# Fitting an antibody to the helical face of a nucleotidyltransferase

The surface this antibody covers, on a nucleotidyltransferase from Bacteroidota, is mostly helical, with greasy and aromatic side chains set among charged ones.

The target sequence: MPALLTKEIIFKKLESNKSRLVDFGVQEIGLFGSYVNNQATEKSDIDLLVDFQKDKKTLRNYLRIVYFLEDLFDKKVELITKQSLSKHIGPHILKSVEYVSIAD

The starting antibody variable domains: VH: QVQLQQSGPGLVKPSQTLSLTCAISGDSINFSDHDHNWIRQSPSRGLEWLGRILLLIGEFNDYALSVKSRITINPDTSKNQFSLQLNSVTPEDTAVYYCARRRLYRSPKAVIWGQGTLVTVSS VL: DIQMTQSPSSLSASVGDRVTITCRASQTTYTKIAWYQQKPGKAPKLLIYATSKLASGVPSRFSGSGSGTDFTLTISSLQPEDFATYYCQQSGATWTFGQGTKVEIK

Here is the predicted structure of the unmutated complex.
């Protein structure tokens, strides 16, 4: 029984729910930040990078993903789109991100 | 201790603009971690969400399709307020109007509502 | 978008009765729902969020359940103060309300 959420647990839960993520318009989703770097604490937010299916990047789909994942993990989720990555921090995030295996 | 206080006229003539204001006390208005909503209620339509403001993924306003052509929701951060304007009203827009605020993260076990404002659209 | 349909539209029950109200979404949502209580002249009050979680200060006689398109609010032992209208609401990305269920105490 884990007392602390781990990278491996996050990946398992994302993969187990991939059909719901696809229904919400996810093309690709990956983990970055403190959880992927083994620096997470009890207070750490879950940092995720998302790419949407064609024509599925909408405010409503974005919020469906966030609320579902926050309920799933019982933690705050910071959901970043690839399109919102800045030139200064984007390359760092892309180097560290580890993706969930979503078939297709 | 967050409270929402509504203000605005309760009688509006057909074809005019309905204008209401929602003032927030006990916290500063923040569009990135809360949505700020307008909802109305009438016997014929029940509770009907009209729209919200929030700043996410390059979007700021999100309006219900049924009113999208007539609605504007604006912030006034200097007064810690947000407003509703609904243009070209008809008697079908008669309702009790509510503002409401909700935190955007996983545990919004509190949704804060204004007191409600009855707006009658009549000659 | 998604329509939320409640059943029944109204009911009468005695103090102590178990009351069940259902809410059906027009399509599978994969989102959580909320339940609100509204008394005359007042704004809706949140009872249940995330389908099954009690809001702060809500008595434990209230419970929520469901998934997919079918959701239920249960009052295990109806009290005089539970006379009100109850609304389900899609509480995810959009705000879509059911038409309401009026609960009257006999």
């Amino acid at each position: 029984m884990p007392a602390l959420l781990t990278k491996e647990i996050i990946f398992k839960k994302l993969e187990s729910n991939k059909s719901r993520l696809v229904d919400f318009g996810v093309q690709e989703i990956g983990l970055f930040g403190s959880y992927v770097n083994n620096q997470a604490t009890e207070k750490s937010d879950i940092d995720l990078l998302v790419d949407f299916q064609k024509d599925k990047k909408t405010l409503r789909n974005y919020l469906r993903i966030v609320y579902f994942l926050e309920d799933l993990f019982d933690k705050k989720v910071e959901l970043i789109t690839k399109q919102s990555l800045s030139k200064h921090i984007g390359p760092h995030i892309l180097k560290s991100v580890e993706y969930v295996s979503i078939a297709d | 201790q967050v409270q929402l206080q509504q203000s605005g006229p309760g009688l509006v003539k057909p074809s005019q603009t309905l204008s209401l204001t929602c003032a927030i006390s006990g916290d500063s208005i923040n569009f990135s971690d809360h949505d700020h909503n307008w909802i109305r209620q009438s016997p014929s339509r029940g509770l009907e969400w009209l729209g919200r403001i929030l700043l996410l993924i390059g979007e700021f306003n999100d309006y219900a399709l049924s009113v999208k052509s007539r609605i504007t929701i604006n912030p006034d951060t200097s007064k810690n307020q947000f407003s509703l304007q609904l243009n070209s009203v008809t008697p079908e827009d008669t309702a009790v109007y509510y503002c409401a605020r909700r935190r955007l993260y996983r545990s919004p076990k509190a949704v804060i509502w204004g007191q409600g404002t009855l707006v009658t659209v009549s000659s | 978008d998604i329509q939320m349909t409640q059943s029944p539209s109204s009911l009468s029950a005695s103090v102590g009765d178990r009351v069940t109200i259902t809410c059906r979404a027009s399509q599978t949502t994969y989102t959580k729902i909320a339940w609100y209580q509204q008394k005359p002249g007042k704004a809706p009050k949140l009872l249940i969020y995330a389908t099954s979680k009690l809001a702060s200060g809500v008595p434990s006689r209230f419970s929520g359940s469901g998934s997919g398109t079918d959701f239920t609010l249960t009052i295990s032992s109806l009290q005089p103060e539970d006379f009100a209208t109850y609304y389900c609401q899609q509480s995810g990305a959009t705000w879509t309300f059911g038409q309401g269920t009026k609960v009257e105490i006999k």

All structures here are computed, so every effect on binding is a prediction rather than a measurement. Numbering runs sequentially along each chain. Antibody residues are labeled heavy-chain or light-chain, and unlabeled residues belong to the target. Each mutant is built on, and compared with, the running best.

## CDR-H2 and its neighboring loops

We begin with heavy-chain L56I + light-chain Y30I. The original leucine rests against Tyr62, and the tyrosine against Arg20. Predicted affinity falls, and the model cannot place the antibody reliably. Losing the aromatic ring beside Arg20 may be the cost.

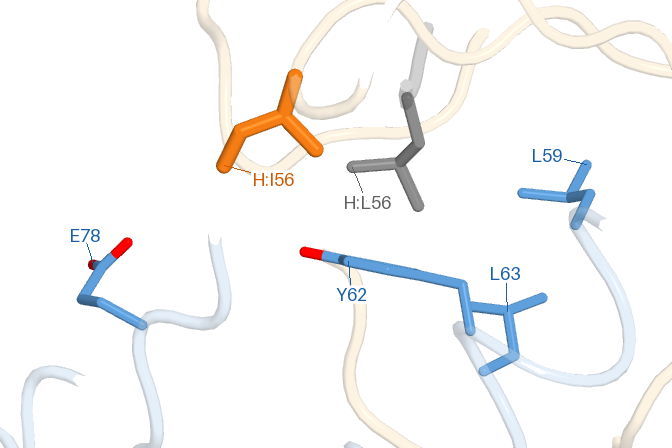
Heavy-chain L56I near Leu59, Tyr62 and Leu63, with the old side chain gray, the new one orange and target residues blue. Only one of the repeated predictions is pictured each time, with dashes for its possible hydrogen bonds; some don't hold up in repeat predictions, and the text doesn't count them.

Heavy-chain L104A + light-chain A50V changes a leucine touching Leu63 and an alanine with no lasting contact. The calculation disfavors the pair and gives no clear pose. Alanine may be too short to reach the helix.

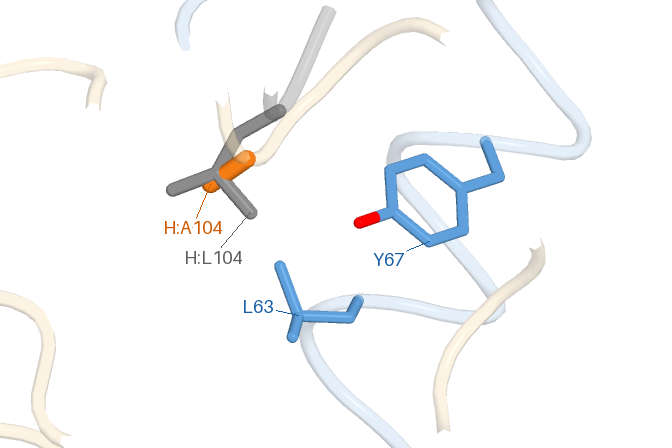
Heavy-chain L104A beside Leu63 and Tyr67.

In heavy-chain I57F + E59W + R106A, the isoleucine starts against Leu59 and Tyr62, while the glutamate has no regular partner. The arginine touches Glu70 and Lys75, with a backbone hydrogen bond to Glu70 and a salt bridge to Asp74. Predicted affinity is lower and the placement uncertain. Removing a positive charge from this acidic patch is one plausible cause.

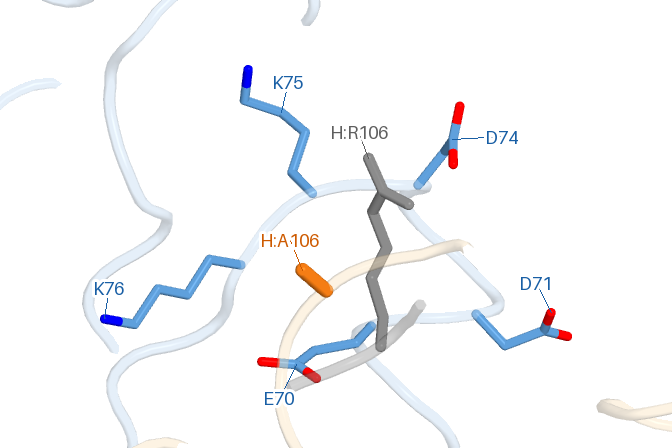
Heavy-chain R106A overlaid on the earlier pose, near Glu70, Asp71 and Asp74.

Heavy-chain L56F + I57Q replaces two aliphatic residues touching Tyr62, the second also touching Leu59. The mutant is less likely to bind, by the model, with no settled pose. A bulky ring and a polar amide may suit this greasy spot poorly.

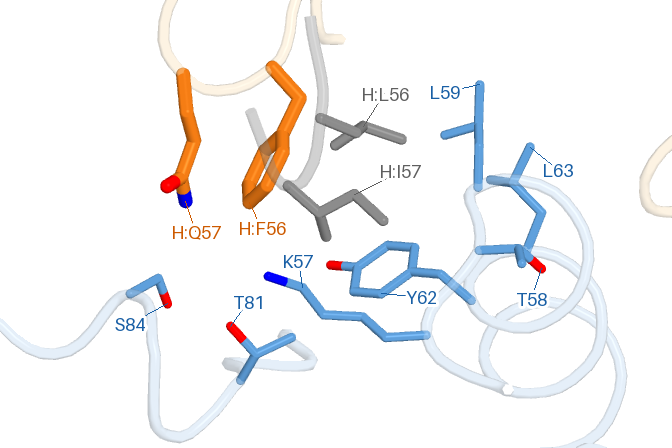
Heavy-chain L56F + I57Q overlaid on the earlier pose, near Leu59 and Tyr62.

Heavy-chain I57F + light-chain G92D pairs that same isoleucine with a glycine grazing Tyr67. Predicted affinity falls. With no dependable structure, crowding and a misplaced charge both remain possible.

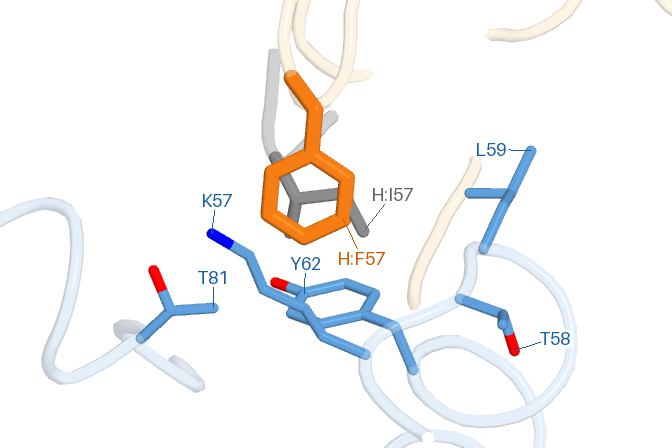
Heavy-chain I57F near Leu59, Tyr62 and Thr81.

## The light-chain side

Heavy-chain E59L + light-chain Y30H alters the unpartnered glutamate and the tyrosine beside Arg20. The pair is disfavored by the calculation, which leaves the docking unresolved. Histidine's smaller ring may cover the arginine less well.

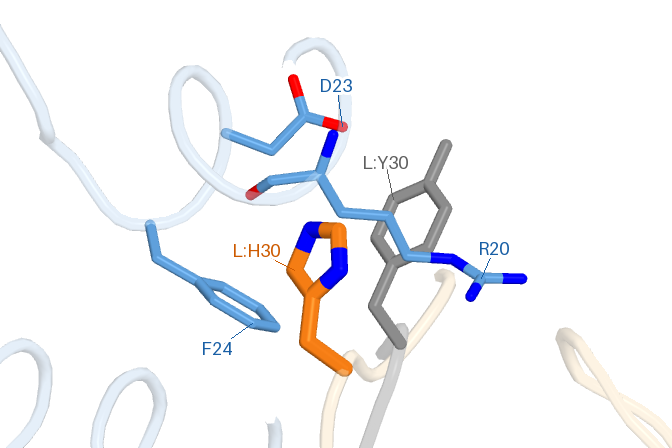
Light-chain Y30H overlaid on the earlier pose, near Arg20 and Phe24.

Light-chain K53Y + G92I enlarges a lysine without stable contacts and the glycine at the edge of Tyr67. Predicted affinity is lower, and no convincing arrangement emerges. The glycine's position may lack room for a branched side chain.

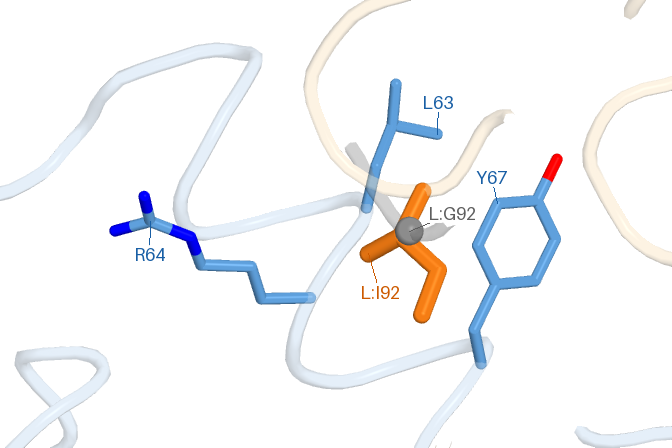
Light-chain G92I near Leu63, Arg64 and Tyr67.

## CDR-H3 and the Tyr62 patch

Heavy-chain R102Y + L104V + light-chain Y30K changes residues that respectively brush Tyr67, touch Leu63 and lean on Arg20. By the model, binding is less likely, and the pose is doubtful. The new lysine could repel Arg20, though any of the mutations might be responsible.

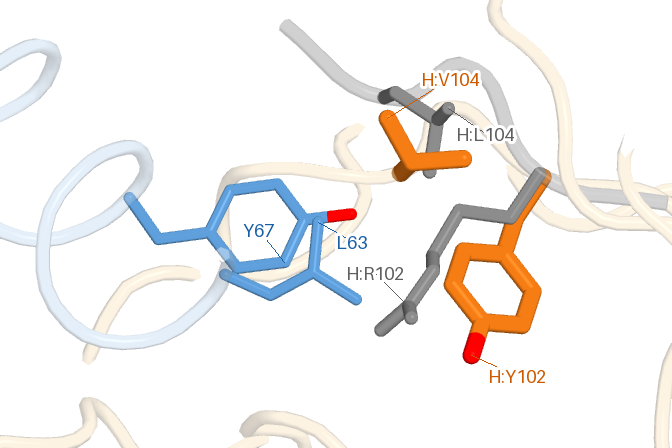
Heavy-chain R102Y + L104V overlaid on the earlier pose, beside Leu63 and Tyr67.

Heavy-chain I57F + R102Q + R106K revisits the isoleucine at Tyr62, the arginine skimming Tyr67 and the arginine paired with Asp74. Predicted affinity falls, leaving no trustworthy contacts to inspect. Lysine keeps the charge but may miss arginine's broader hydrogen bonding.

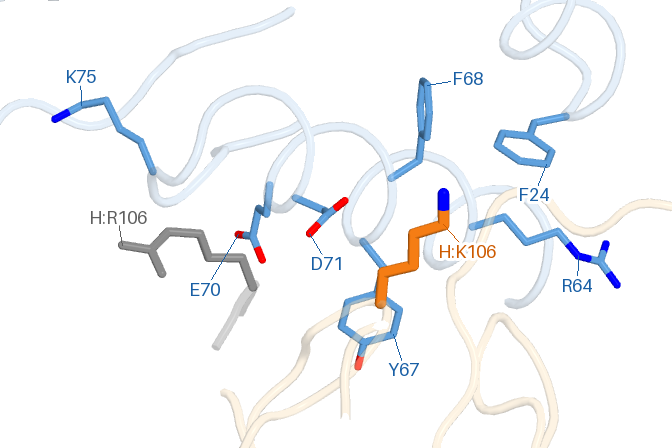
Heavy-chain R106K overlaid on the earlier pose, near Tyr67, Glu70 and Asp71.

Heavy-chain L56I + L104H swaps the leucines touching Tyr62 and Leu63. Predicted affinity rises, making this the running best. The isoleucine keeps Tyr62, while the histidine only brushes Tyr67. Heavy-chain Leu54 picks up Leu63, and heavy-chain Ile57 gains a backbone hydrogen bond to Lys57. Heavy-chain Arg106 meets Tyr67 but loses Lys75 and its backbone bond to Glu70. The benefit may come from this wider resettling.

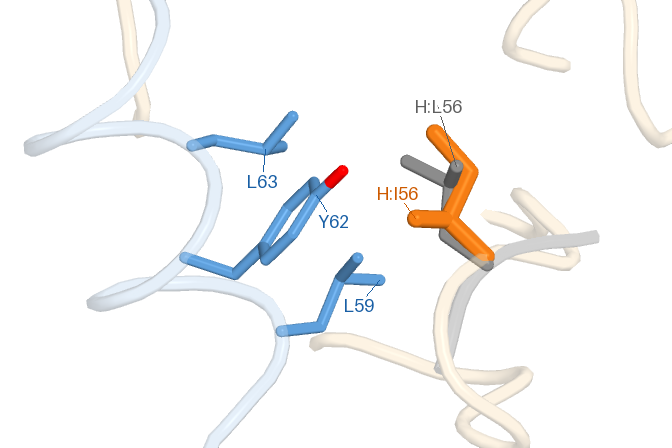
Heavy-chain L56I beside Leu59, Tyr62 and Leu63.

Heavy-chain Y105S + S107R replaces a tyrosine now just grazing Tyr67 and Glu70, and a serine with no persistent contact. Predicted affinity falls sharply, and the model finds no reliable fit. The old contacts are too light to explain this.

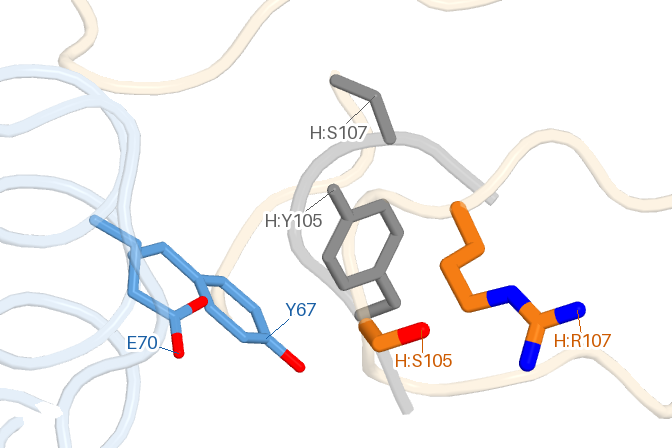
Heavy-chain Y105S + S107R overlaid on the earlier pose, near Tyr67 and Glu70.

Heavy-chain I56V + Y105S trims the isoleucine against Tyr62 and that same tyrosine. The calculation favors this mutant, and both mutations carry forward. Valine still touches Tyr62, and serine forms a backbone hydrogen bond with Tyr67, perhaps because the loop can approach more closely. Since serine is tolerated here, suspicion for the previous loss shifts to heavy-chain S107R.

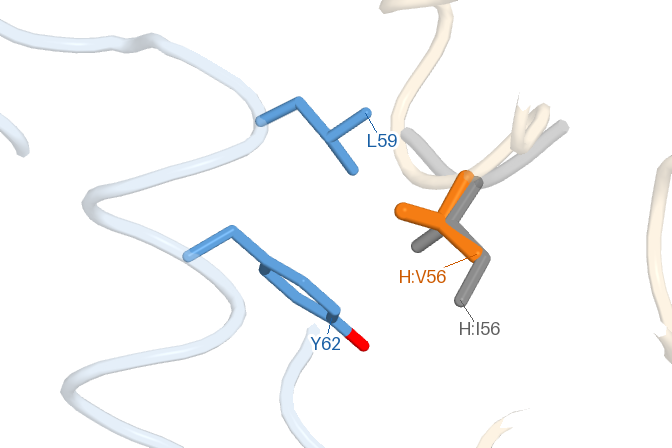
Heavy-chain I56V beside Leu59 and Tyr62.

Next comes heavy-chain I57F + R106K. The isoleucine now touches Lys57, Tyr62 and Thr81, with its backbone bond to Lys57. The arginine lies against Tyr67 and forms salt bridges with Glu70 and Asp74. Predicted affinity is lower. Phenylalanine keeps the neighbors but loses the hydrogen bond, while lysine touches Tyr67 and Asp71 without either bridge. Those missing polar links probably matter.

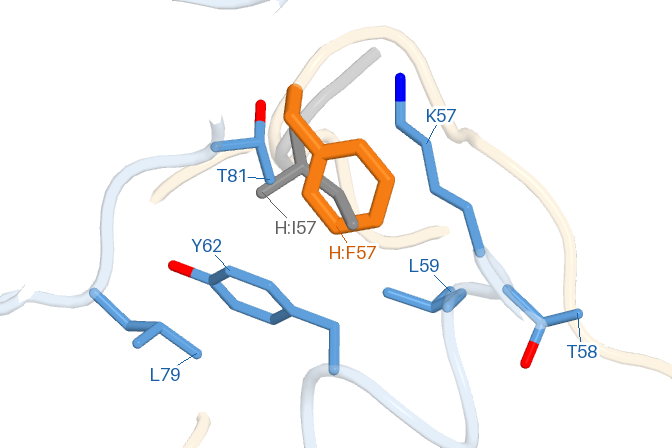
Heavy-chain I57F among Lys57, Tyr62 and Thr81.

## Around Lys76 and Thr81

Heavy-chain H36W + S105V + light-chain G92S changes a histidine without a steady partner, the serine bonded to Tyr67 and the glycine skimming it. Predicted affinity is higher, and the trio joins the running best.

Valine touches Lys76 and makes a backbone hydrogen bond with Glu70. The new serine grazes Arg64, and tryptophan has no stable target contact. Heavy-chain Asp33 gains a salt bridge to Lys76, albeit near like-charged Glu78, and heavy-chain Asp35 reaches Leu63. These gains may outweigh the lost links from heavy-chain Leu54 to Leu63, heavy-chain Ile57 to Lys57 and heavy-chain Glu59 to Leu59.

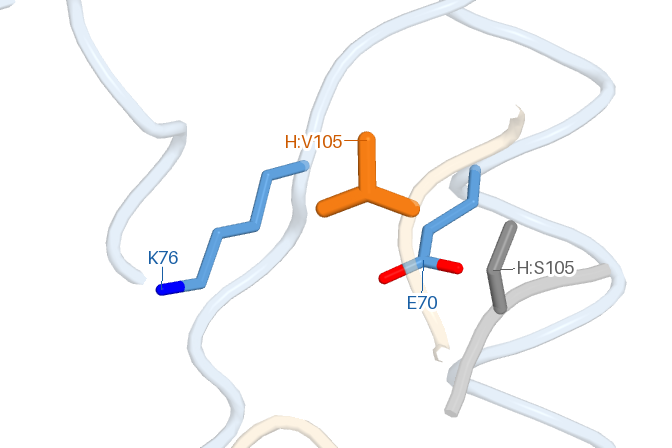
Heavy-chain S105V near Glu70 and Lys76, with the old binder overlaid on the new pose.

Heavy-chain I57F + S107R alters the isoleucine against Tyr62 and Thr81, plus the unengaged serine. The mutant is far less likely to bind, by the model, and has no credible pose. Both mutants carrying this arginine drop steeply, suggesting that the loop cannot accommodate it.

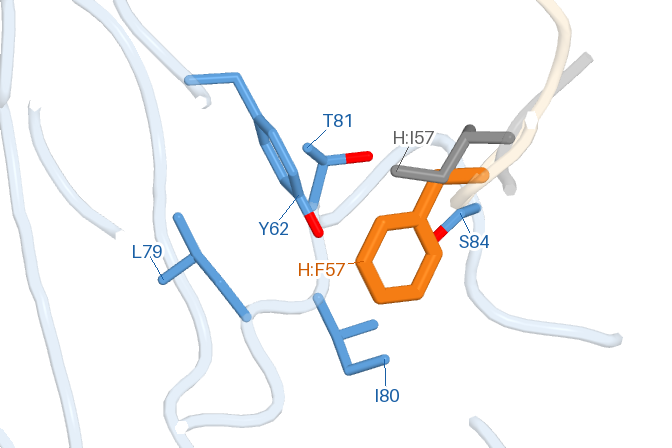
Heavy-chain I57F overlaid on the earlier pose, near Tyr62 and Thr81.

Heavy-chain D33N + V56I changes the aspartate paired with Lys76 and a valine now only skirting Tyr62. Predicted affinity is much lower, with no well-defined complex. Isoleucine was tolerated earlier, so losing the salt bridge is the likelier cause.

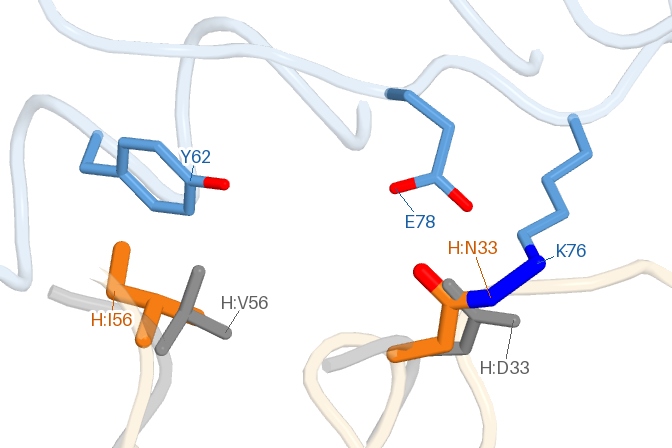
Heavy-chain D33N + V56I near Tyr62, Lys76 and Glu78.

## The whole interface

The best design carries heavy-chain H36W + L56V + L104H + Y105V + light-chain G92S. Its predicted affinity is far higher than the start's, though the modeled interface is only moderately confident.

Its sequence: VH: QVQLQQSGPGLVKPSQTLSLTCAISGDSINFSDHDWNWIRQSPSRGLEWLGRILLVIGEFNDYALSVKSRITINPDTSKNQFSLQLNSVTPEDTAVYYCARRRHVRSPKAVIWGQGTLVTVSS VL: DIQMTQSPSSLSASVGDRVTITCRASQTTYTKIAWYQQKPGKAPKLLIYATSKLASGVPSRFSGSGSGTDFTLTISSLQPEDFATYYCQQSSATWTFGQGTKVEIK

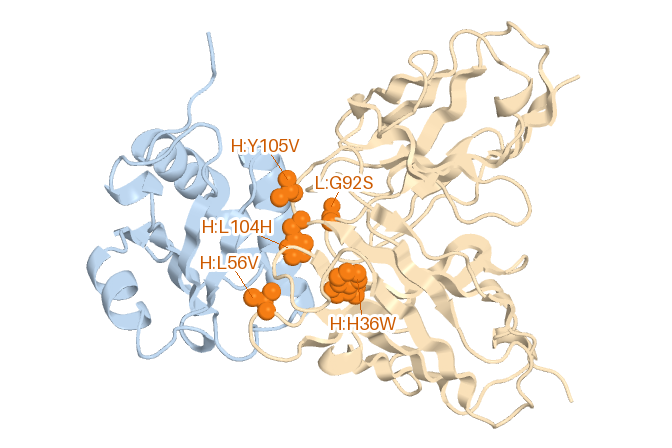
The final complex, with the target pale blue, the binder pale orange and side chains that differ from the start as orange spheres.

No mutation was tested alone, so these preferences are inferences. Along the greasy stripe, the predictions favor aliphatic heavy-chain Leu54 and Ile57 against Tyr62, and heavy-chain His104 across Leu63, Val66 and Tyr67. They also favor compact valines at heavy-chain 56 and 105, and aromatic light-chain Tyr30 over Arg20 and Phe24.

Around that stripe, they favor complementary charges: heavy-chain Arg106 for Asp71 and Asp74, heavy-chain Asp33 for Lys76, and the unmutated heavy-chain Asp62 for Arg60. They weigh against phenylalanine at heavy-chain 57, arginine at heavy-chain 107, aspartate or isoleucine at light-chain 92, and replacing light-chain Tyr30, heavy-chain Asp33 or heavy-chain Arg106.